# Tuning a minibinder against a DUF5606 protein

The target is a DUF5606 domain-containing protein from Aestuariivivens, possibly a single domain of it. The site combines helical residues (Asp87, Glu90, Glu91, Phe94 and Gly95) with loop residues (Leu56, the run from Pro98 to Asp103, and Glu143) in this sequence: MSLEKILSISGKPGLYKLITQTRGGFVAESLIDKKRLSVRIQQNVSLLSEIAIYTLSEEVPLRQVFENIKQKEKGAKTSVNPKDSKDKLEEYFFGVLPDYDEDRVYASDIKKVIQWYNLLHEHNMLDDLTTEIETVNGVDEEE

The first working design is an 85-residue minibinder: SLNLSAKFVGNLGRYILMKMFRGAPMKAKYRNDEVNGVLIHRANVYVNGRDRYIYMEVPFEEIRAAKSFSELKDLLKRKLEEVVQ

A model of the two together, with the target as the first chain:
Amino acid sequence: MSLEKILSISGKPGLYKLITQTRGGFVAESLIDKKRLSVRIQQNVSLLSEIAIYTLSEEVPLRQVFENIKQKEKGAKTSVNPKDSKDKLEEYFFGVLPDYDEDRVYASDIKKVIQWYNLLHEHNMLDDLTTEIETVNGVDEEE
Amino acid sequence: SLNLSAKFVGNLGRYILMKMFRGAPMKAKYRNDEVNGVLIHRANVYVNGRDRYIYMEVPFEEIRAAKSFSELKDLLKRKLEEVVQ
Repeated sequence: MSLEKILSISGKPGLYKLITQTRGGFVAESLIDKKRLSVRIQQNVSLLSEIAIYTLSEEVPLRQVFENIKQKEKGAKTSVNPKDSKDKLEEYFFGVLPDYDEDRVYASDIKKVIQWYNLLHEHNMLDDLTTEIETVNGVDEEE
Repeated sequence: SLNLSAKFVGNLGRYILMKMFRGAPMKAKYRNDEVNGVLIHRANVYVNGRDRYIYMEVPFEEIRAAKSFSELKDLLKRKLEEVVQ
């Protein structure tokens, strides 16, 4: 599964899967309890595929951050607890993204990223994160 | 407990340097080595039209004495501020 249909809804816990668009919004399904709800366009909704994390240089797509965590954890849930201290969360995240901008990425944001990773891991949604095969001699191979 | 590998601590030194020169165009090459229990951080930085060479030695005994990630950052920041001027 790609992140293109995964949503965060402000004020609601967890992540949602986009099911269908409607005239005034869309129908989403909770990954936690599988319940569907109608979401209006004016609600604060974030597509995970459009989220980027600030760094000291260019922003990094959340998808790449999840891939970094997956590689660090060898496909398991995070070794850090989302409820760990600010200091532990920041140390962990520095190990994941060593140039993240600590003045714009707060411990609460790190906690959210970790919670989302673990939720997606629990539902086997991290297997389809992009890992493109880079060719050494400038030849792209797909598939 | 804290990740005290030479790579992790060297990356943190690099990060602190990037922040010190934040807001100015910068190119840099970093080299971090562990020699006889000492972290050696070297940076060749081109910023504001000038080349700078930054050299810092930090014994791992001082690094291990840090009780938290915040204390480690403070230690490295102080060491780098001494050599960057």

Each variant is built from the working design and compared with it. All structures and outcomes here are computed predictions, untested by experiment. Changed residues always belong to the binder.

## Variant 1

Changing leucine 2 to isoleucine, phenylalanine 8 to lysine, leucine 12 to phenylalanine and phenylalanine 69 to alanine ranks far worse. The binder adopts a different pose. Positions 8 and 12 leave the target's Phe94, and Lys8 pairs with its Asp99. Ala69 still touches Phe94 but loses the target's Asp87, Glu90 and Glu91. Dismantling the hydrophobic cluster around Phe94 probably costs more than a new salt bridge repays.

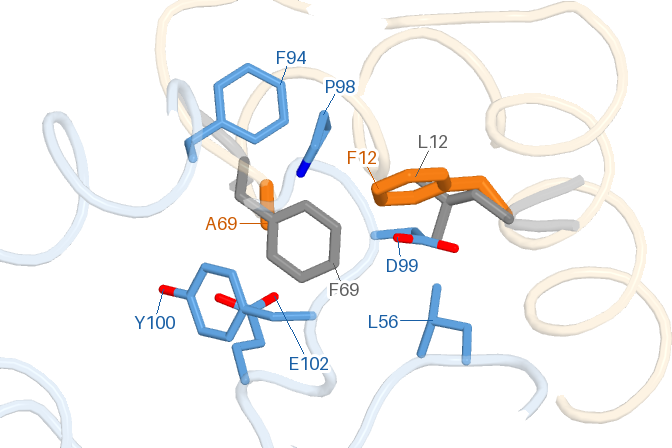
Phenylalanine 69 to alanine and leucine 12 to phenylalanine near target Leu56, Phe94 and Pro98, with the old binder laid onto the new pose (old side chains gray, new orange, target residues blue). These views use one predicted model apiece and draw its polar contacts as dashes; the text follows the consensus of the predictions, so the two can differ.

## Variant 2

Leucine 2 to isoleucine with arginine 22 to glutamine is predicted to be neutral, and the working design stays. Ile2 only grazes the target's Glu91, while Gln22 gives up a salt bridge to its Asp103 and just brushes Leu56. That bridge appears dispensable.

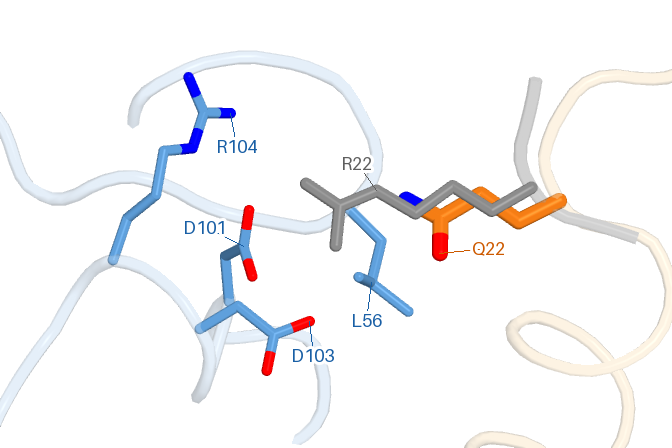
Arginine 22 to glutamine, with target Leu56, Asp101 and Asp103.

## Variant 3

Together, leucine 2 to tyrosine, asparagine 11 to leucine, leucine 12 to tyrosine and tyrosine 15 to methionine are computed to be strongly unfavorable. Tyr15 had touched four target residues and hydrogen-bonded to the backbone of the target's Tyr100 and Glu102. Methionine, lacking a hydroxyl, keeps only nonpolar contact with Leu56 and Glu102. The binder slides, and new contacts from Leu11 and Lys73 come alongside lost ones from Tyr2, Asn3 and Lys19.

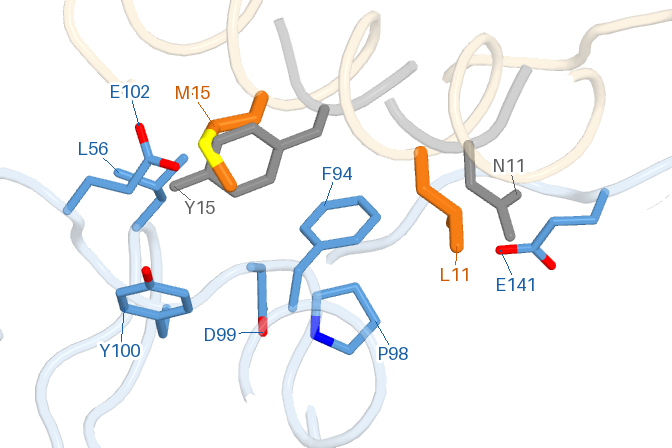
Tyrosine 15 to methionine and asparagine 11 to leucine near target Phe94, Pro98 and Glu102, with the old binder laid onto the new pose.

## Variant 4

With asparagine 3 to threonine and phenylalanine 8 to leucine, the design ranks worse. Thr3 loses the backbone hydrogen bond to the target's Glu91. Leu8, in the first helix, still meets the target's Phe94, but perhaps covers it less well than a ring. Either change could be responsible.

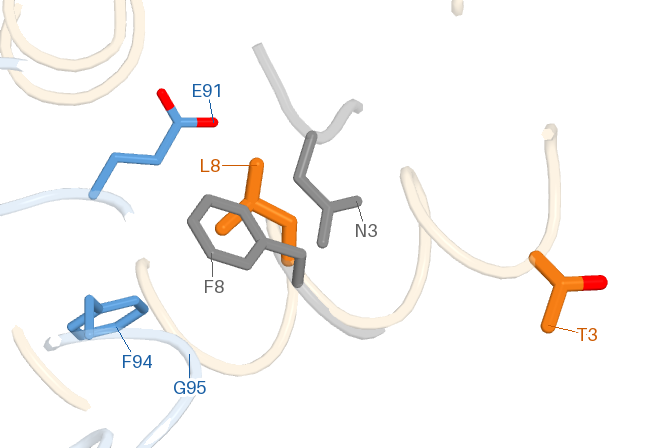
Phenylalanine 8 to leucine and asparagine 3 to threonine, beside target Glu91, Phe94 and Gly95.

## Variant 5

Phenylalanine 8 to tryptophan, lysine 19 to glutamine, arginine 22 to tryptophan and lysine 73 to glutamate are predicted to be highly deleterious. No reliable binding arrangement emerges. The three basic residues had formed salt bridges with the target's Glu102 and Asp103, and replacing them while adding an acid plausibly works against this negative loop.

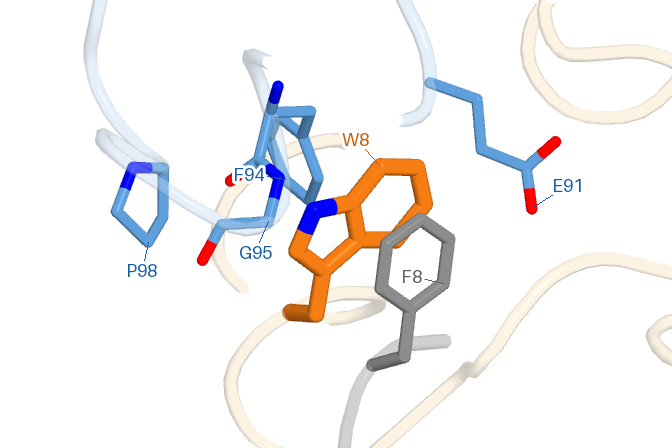
Phenylalanine 8 to tryptophan, laid onto the earlier pose near target Glu91, Phe94 and Gly95.

## Variant 6

A variant combining asparagine 11 to leucine, valine 38 to lysine, proline 59 to serine and aspartate 74 to serine ranks about the same and is not kept. Leu11, in the first helix, adds the target's Pro98 to the existing Phe94 contact. The other three lie off the interface, and the extra contact brings no net gain in their company.

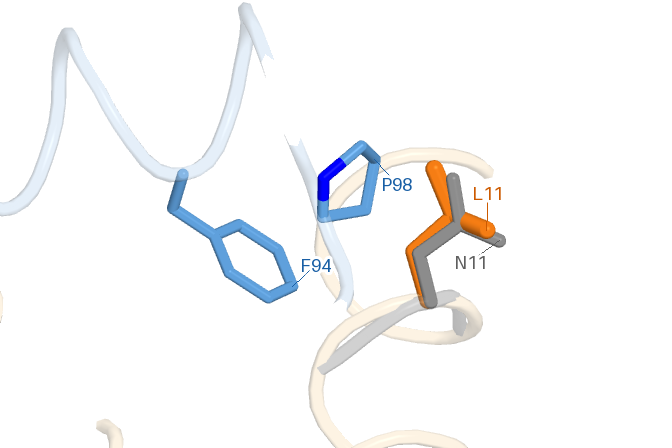
Asparagine 11 to leucine, next to target Phe94 and Pro98.

## Variant 7

Asparagine 11 to leucine, lysine 29 to serine, isoleucine 63 to leucine and serine 70 to alanine are computed to be favorable. Leu11 again spans the target's Phe94 and Pro98, a good nonpolar match. Ala70, in the third helix, drops serine's side-chain hydrogen bond to the target's Asp87 but keeps the backbone one. Positions 29 and 63 stay clear of the target. Since Leu11 also appeared in a neutral variant, it cannot take sole credit. All four changes enter the working design.

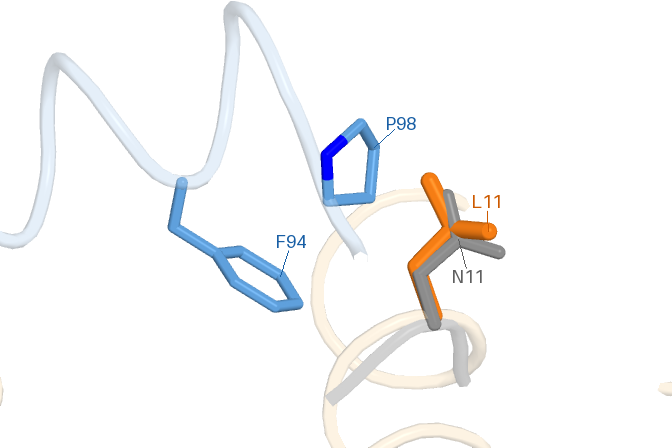
Asparagine 11 to leucine, with target Phe94 and Pro98.

## Variant 8

Changing leucine 2 to lysine and tyrosine 15 to alanine is predicted to be deleterious. Position 2 had little contact to lose, so the tyrosine is the likelier cause. Ala15 hardly reaches the target's Leu56, Phe94 and Pro98, and both hydrogen bonds to the loop disappear. The binder's Arg22 finds the target's Asp101, but Asn3 and Phe8 let go of its Glu91.

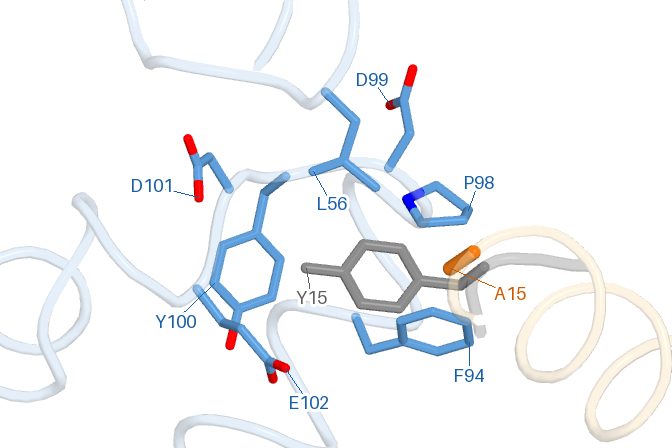
Tyrosine 15 to alanine, with target Leu56, Phe94, Tyr100 and Glu102.

## Variant 9

Leucine 11 to isoleucine plus leucine 12 to tyrosine ranks much worse, leaving the binder's placement uncertain. Both leucines had rested against the target's Phe94. Isoleucine branches close to the helix backbone and tyrosine is bulkier, so either might spoil a close fit.

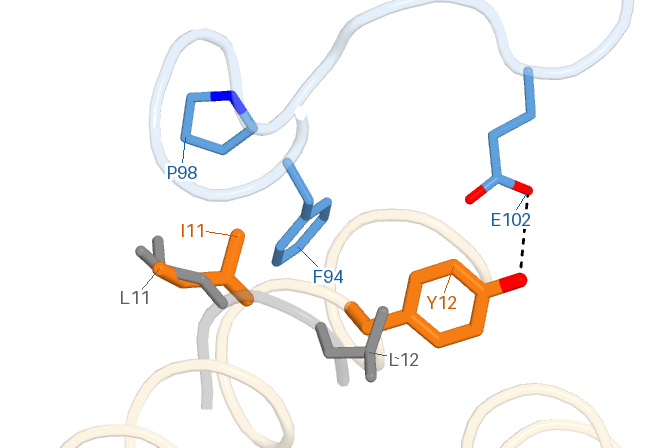
Leucine 11 to isoleucine and leucine 12 to tyrosine, near target Phe94, Pro98 and Glu102.

## Variant 10

Pairing phenylalanine 8 to methionine with phenylalanine 69 to asparagine is computed to be very unfavorable. The complex cannot be modelled with confidence. Both rings had lain against the target's Glu91 and Phe94, and a flexible chain and a small amide probably cannot replace their broad nonpolar faces.

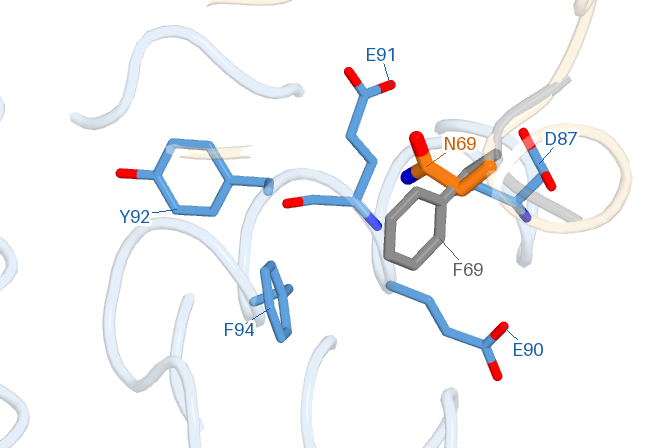
Phenylalanine 69 to asparagine, laid onto the earlier pose near target Asp87, Glu90, Glu91 and Phe94.

## Variant 11

The design ranks far worse after phenylalanine 69 to methionine and lysine 73 to proline, and has no dependable pose. The third helix gives up both its ring against the target's Phe94 and its salt bridge to Glu102. Proline, which lacks a backbone NH, may also distort that helix.

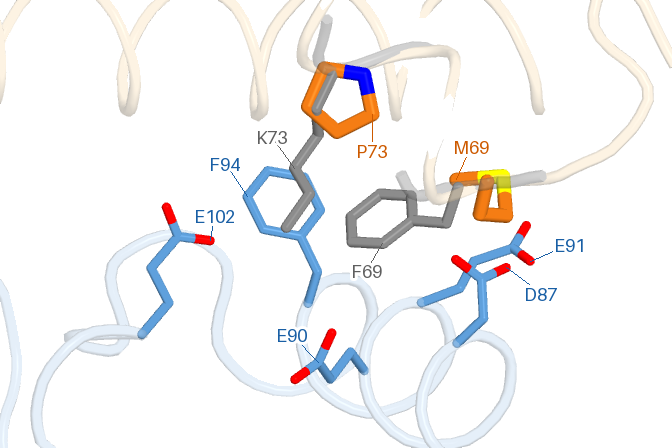
Phenylalanine 69 to methionine and lysine 73 to proline, laid onto the earlier pose near target Phe94 and Glu102.

## Variant 12

Asparagine 3 to threonine, leucine 12 to threonine, tyrosine 15 to phenylalanine and phenylalanine 69 to arginine are predicted to be severely deleterious. How the binder would sit is unresolved. Two nonpolar neighbors of the target's Phe94 turn polar, and position 15 loses its hydroxyl, leaving several possible causes.

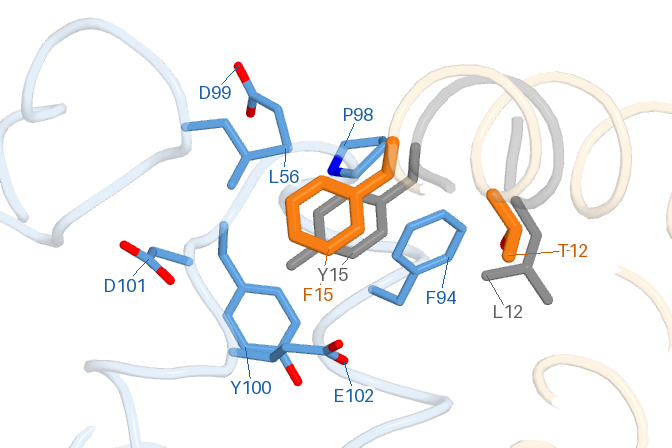
Tyrosine 15 to phenylalanine and leucine 12 to threonine, laid onto the earlier pose near target Phe94, Tyr100 and Glu102.

## Variant 13

Combining leucine 12 to phenylalanine, tyrosine 15 to phenylalanine, serine 68 to alanine and alanine 70 to leucine ranks much worse. No convincing complex forms in the prediction. Every change adds hydrophobicity, but the larger side chains may crowd the target's Phe94 and Asp87, and Phe15 has no hydroxyl to offer the loop backbone.

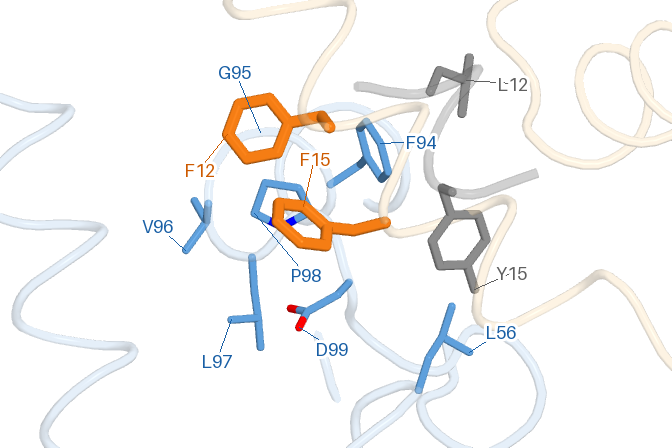
Tyrosine 15 to phenylalanine and leucine 12 to phenylalanine, laid onto the earlier pose near target Leu56, Phe94 and Pro98.

## Variant 14

Tyrosine 15 to methionine with alanine 70 to serine is computed to be unfavorable. Ser70 regains its side-chain hydrogen bond to the target's Asp87. Met15 touches the target's Leu56, Phe94 and Glu102 but loses Asp99 and both hydrogen bonds, and the binder moves. This suggests that nonpolar contact does only part of tyrosine's job, although reversing the earlier change at position 70 may contribute.

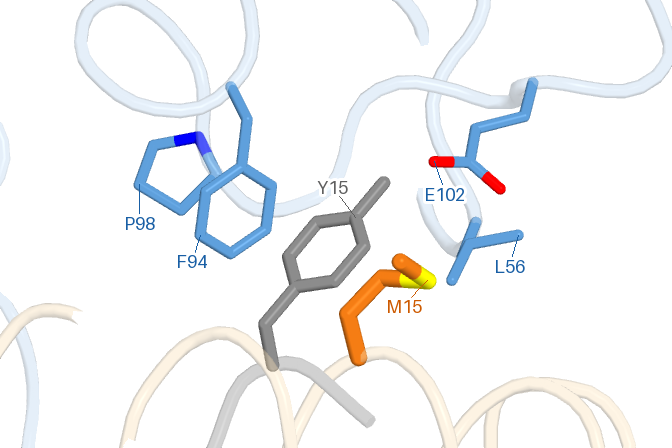
Tyrosine 15 to methionine near target Leu56, Phe94 and Glu102, with the old binder laid onto the new pose.

## Variant 15

Changing lysine 19 to tyrosine and lysine 73 to histidine is predicted to be strongly deleterious, with no trustworthy placement. Both lysines had paired with the target's Glu102, and Lys19 also with its Asp103. Tyrosine is uncharged and histidine mostly so, which points to the lost positive charges as the likely cause.

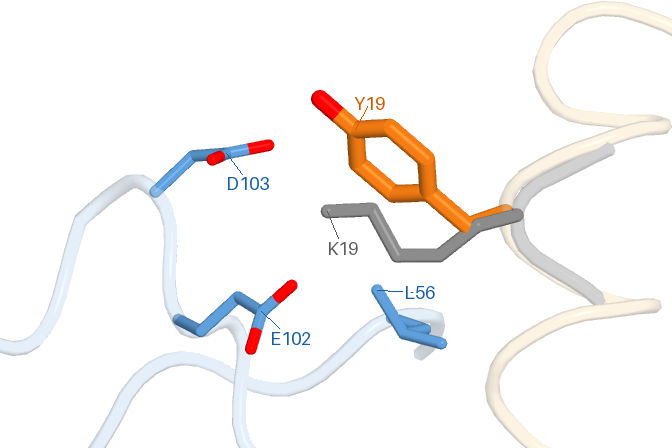
Lysine 19 to tyrosine, laid onto the earlier pose near target Leu56, Glu102 and Asp103.

## Variant 16

Leucine 12 to phenylalanine and arginine 22 to leucine together rank far worse. Phe12 still meets the target's Phe94, and Leu22 trades the Asp103 salt bridge for contact with Leu56. However, the binder is displaced, and its Tyr15 loses the hydrogen bond to the target's Tyr100. Variant 2 tolerated losing the bridge, so the bulkier residue at position 12 is the stronger suspect.

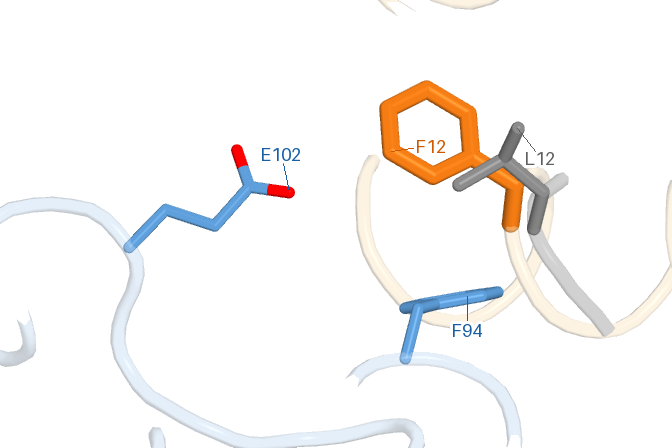
Leucine 12 to phenylalanine near target Phe94 and Glu102, with the old binder laid onto the new pose.

## Variant 17

Arginine 22 to proline with arginine 31 to glutamate is predicted to be beneficial, and both join the working design. Pro22, in the loop after the first helix, gives up the salt bridge to the target's Asp103, and neither it nor Glu31, on a strand, holds any contact with the target. The contacts do not explain the gain, though proline might stiffen the loop.

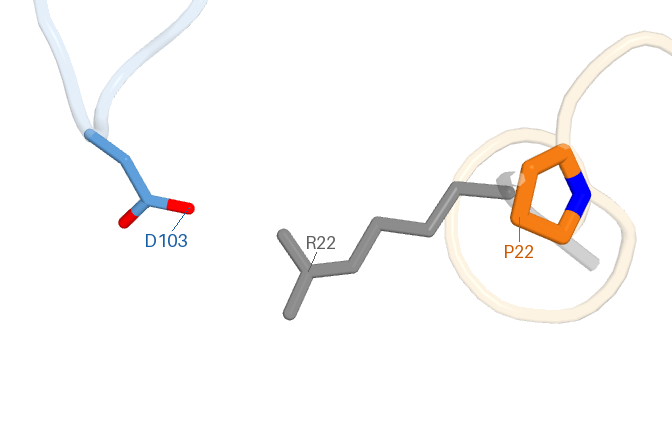
Arginine 22 to proline, with target Asp103.

## Variant 18

The combination of serine 68 to valine and phenylalanine 69 to arginine is computed to be highly unfavorable. The binder finds no well-defined position. Ser68 had only skimmed the target's Asp87, while Phe69 lay across its Glu90, Glu91 and Phe94. Despite the nearby acids, a positive charge seems a poor substitute for that ring.

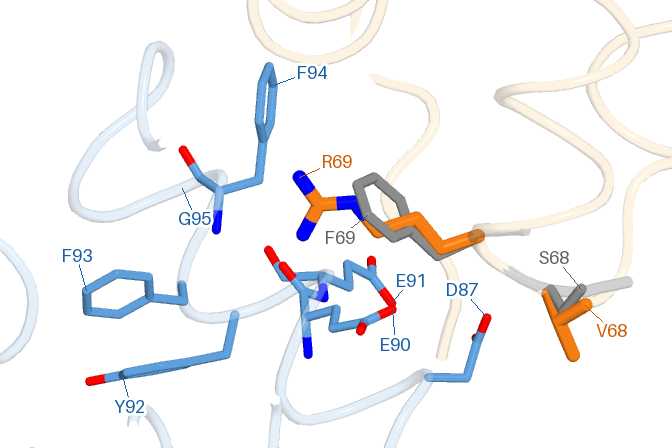
Phenylalanine 69 to arginine and serine 68 to valine, laid onto the earlier pose near target Asp87, Glu90, Glu91 and Phe94.

## Variant 19

Phenylalanine 8 to aspartate, tyrosine 15 to histidine, serine 68 to aspartate and phenylalanine 69 to tryptophan rank much worse. Trp69 preserves its predecessor's contacts, but Asp8 scarcely reaches the target's Phe94, and Asp68 puts a like charge beside its Asp87. His15 bonds to the backbone of the target's Pro98 instead of Tyr100 and Glu102. The binder settles differently, and its Asn3 loses the hydrogen bond to Glu91. Lost packing and charge repulsion probably both contribute.

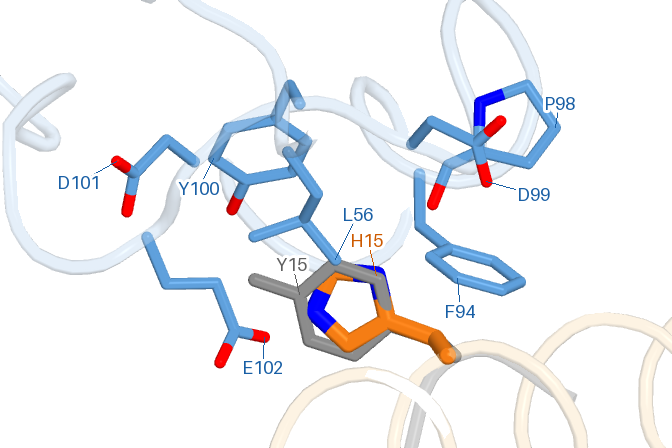
Tyrosine 15 to histidine, with target Leu56, Phe94, Pro98 and Glu102.

## What this target wants

The best design is variant 17, which ranks far better than the start and has a confidently predicted interface. It carries asparagine 11 to leucine, arginine 22 to proline, lysine 29 to serine, arginine 31 to glutamate, isoleucine 63 to leucine and serine 70 to alanine: SLNLSAKFVGLLGRYILMKMFPGAPMKASYENDEVNGVLIHRANVYVNGRDRYIYMEVPFEELRAAKSFAELKDLLKRKLEEVVQ

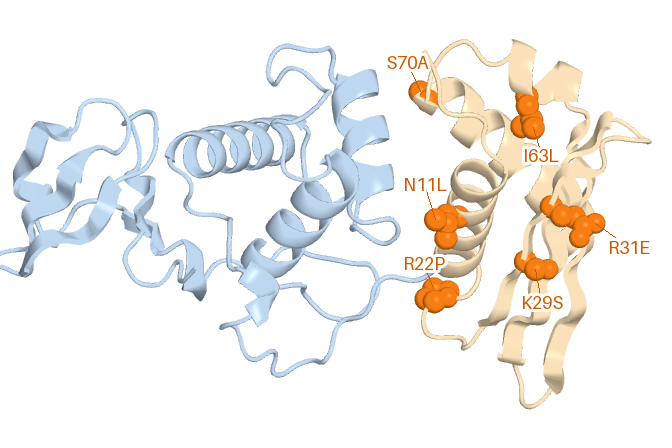
The final complex, with the target pale blue, the binder pale orange and side chains that differ from the start as orange spheres.

Every variant made several changes, so the lessons for individual positions are inferences. The predictions favor a close-fitting hydrophobic cluster around the target's Phe94, built from the binder's Phe8, Leu11, Leu12 and Phe69. They also favor tyrosine at position 15, whose ring joins that cluster while its hydroxyl can reach the backbone of the target's loop. The binder's Lys19 and Lys73 supply positive charge to the target's Glu102, with Lys19 also reaching Asp103.

Around this core, the binder's Met18 and Lys19 rest against the target's Leu56, and Lys7 against its Glu143. Backbone hydrogen bonds link the binder's Asn3 to Glu91, and its Phe69 and Ala70 to Asp87. Position 22 needs no salt bridge, and a small side chain suffices at 70.

The predictions argue against adding bulk at position 12, replacing the rings at 8, 15 or 69, removing the charges at 19 and 73 together, or placing an acid beside the target's Asp87.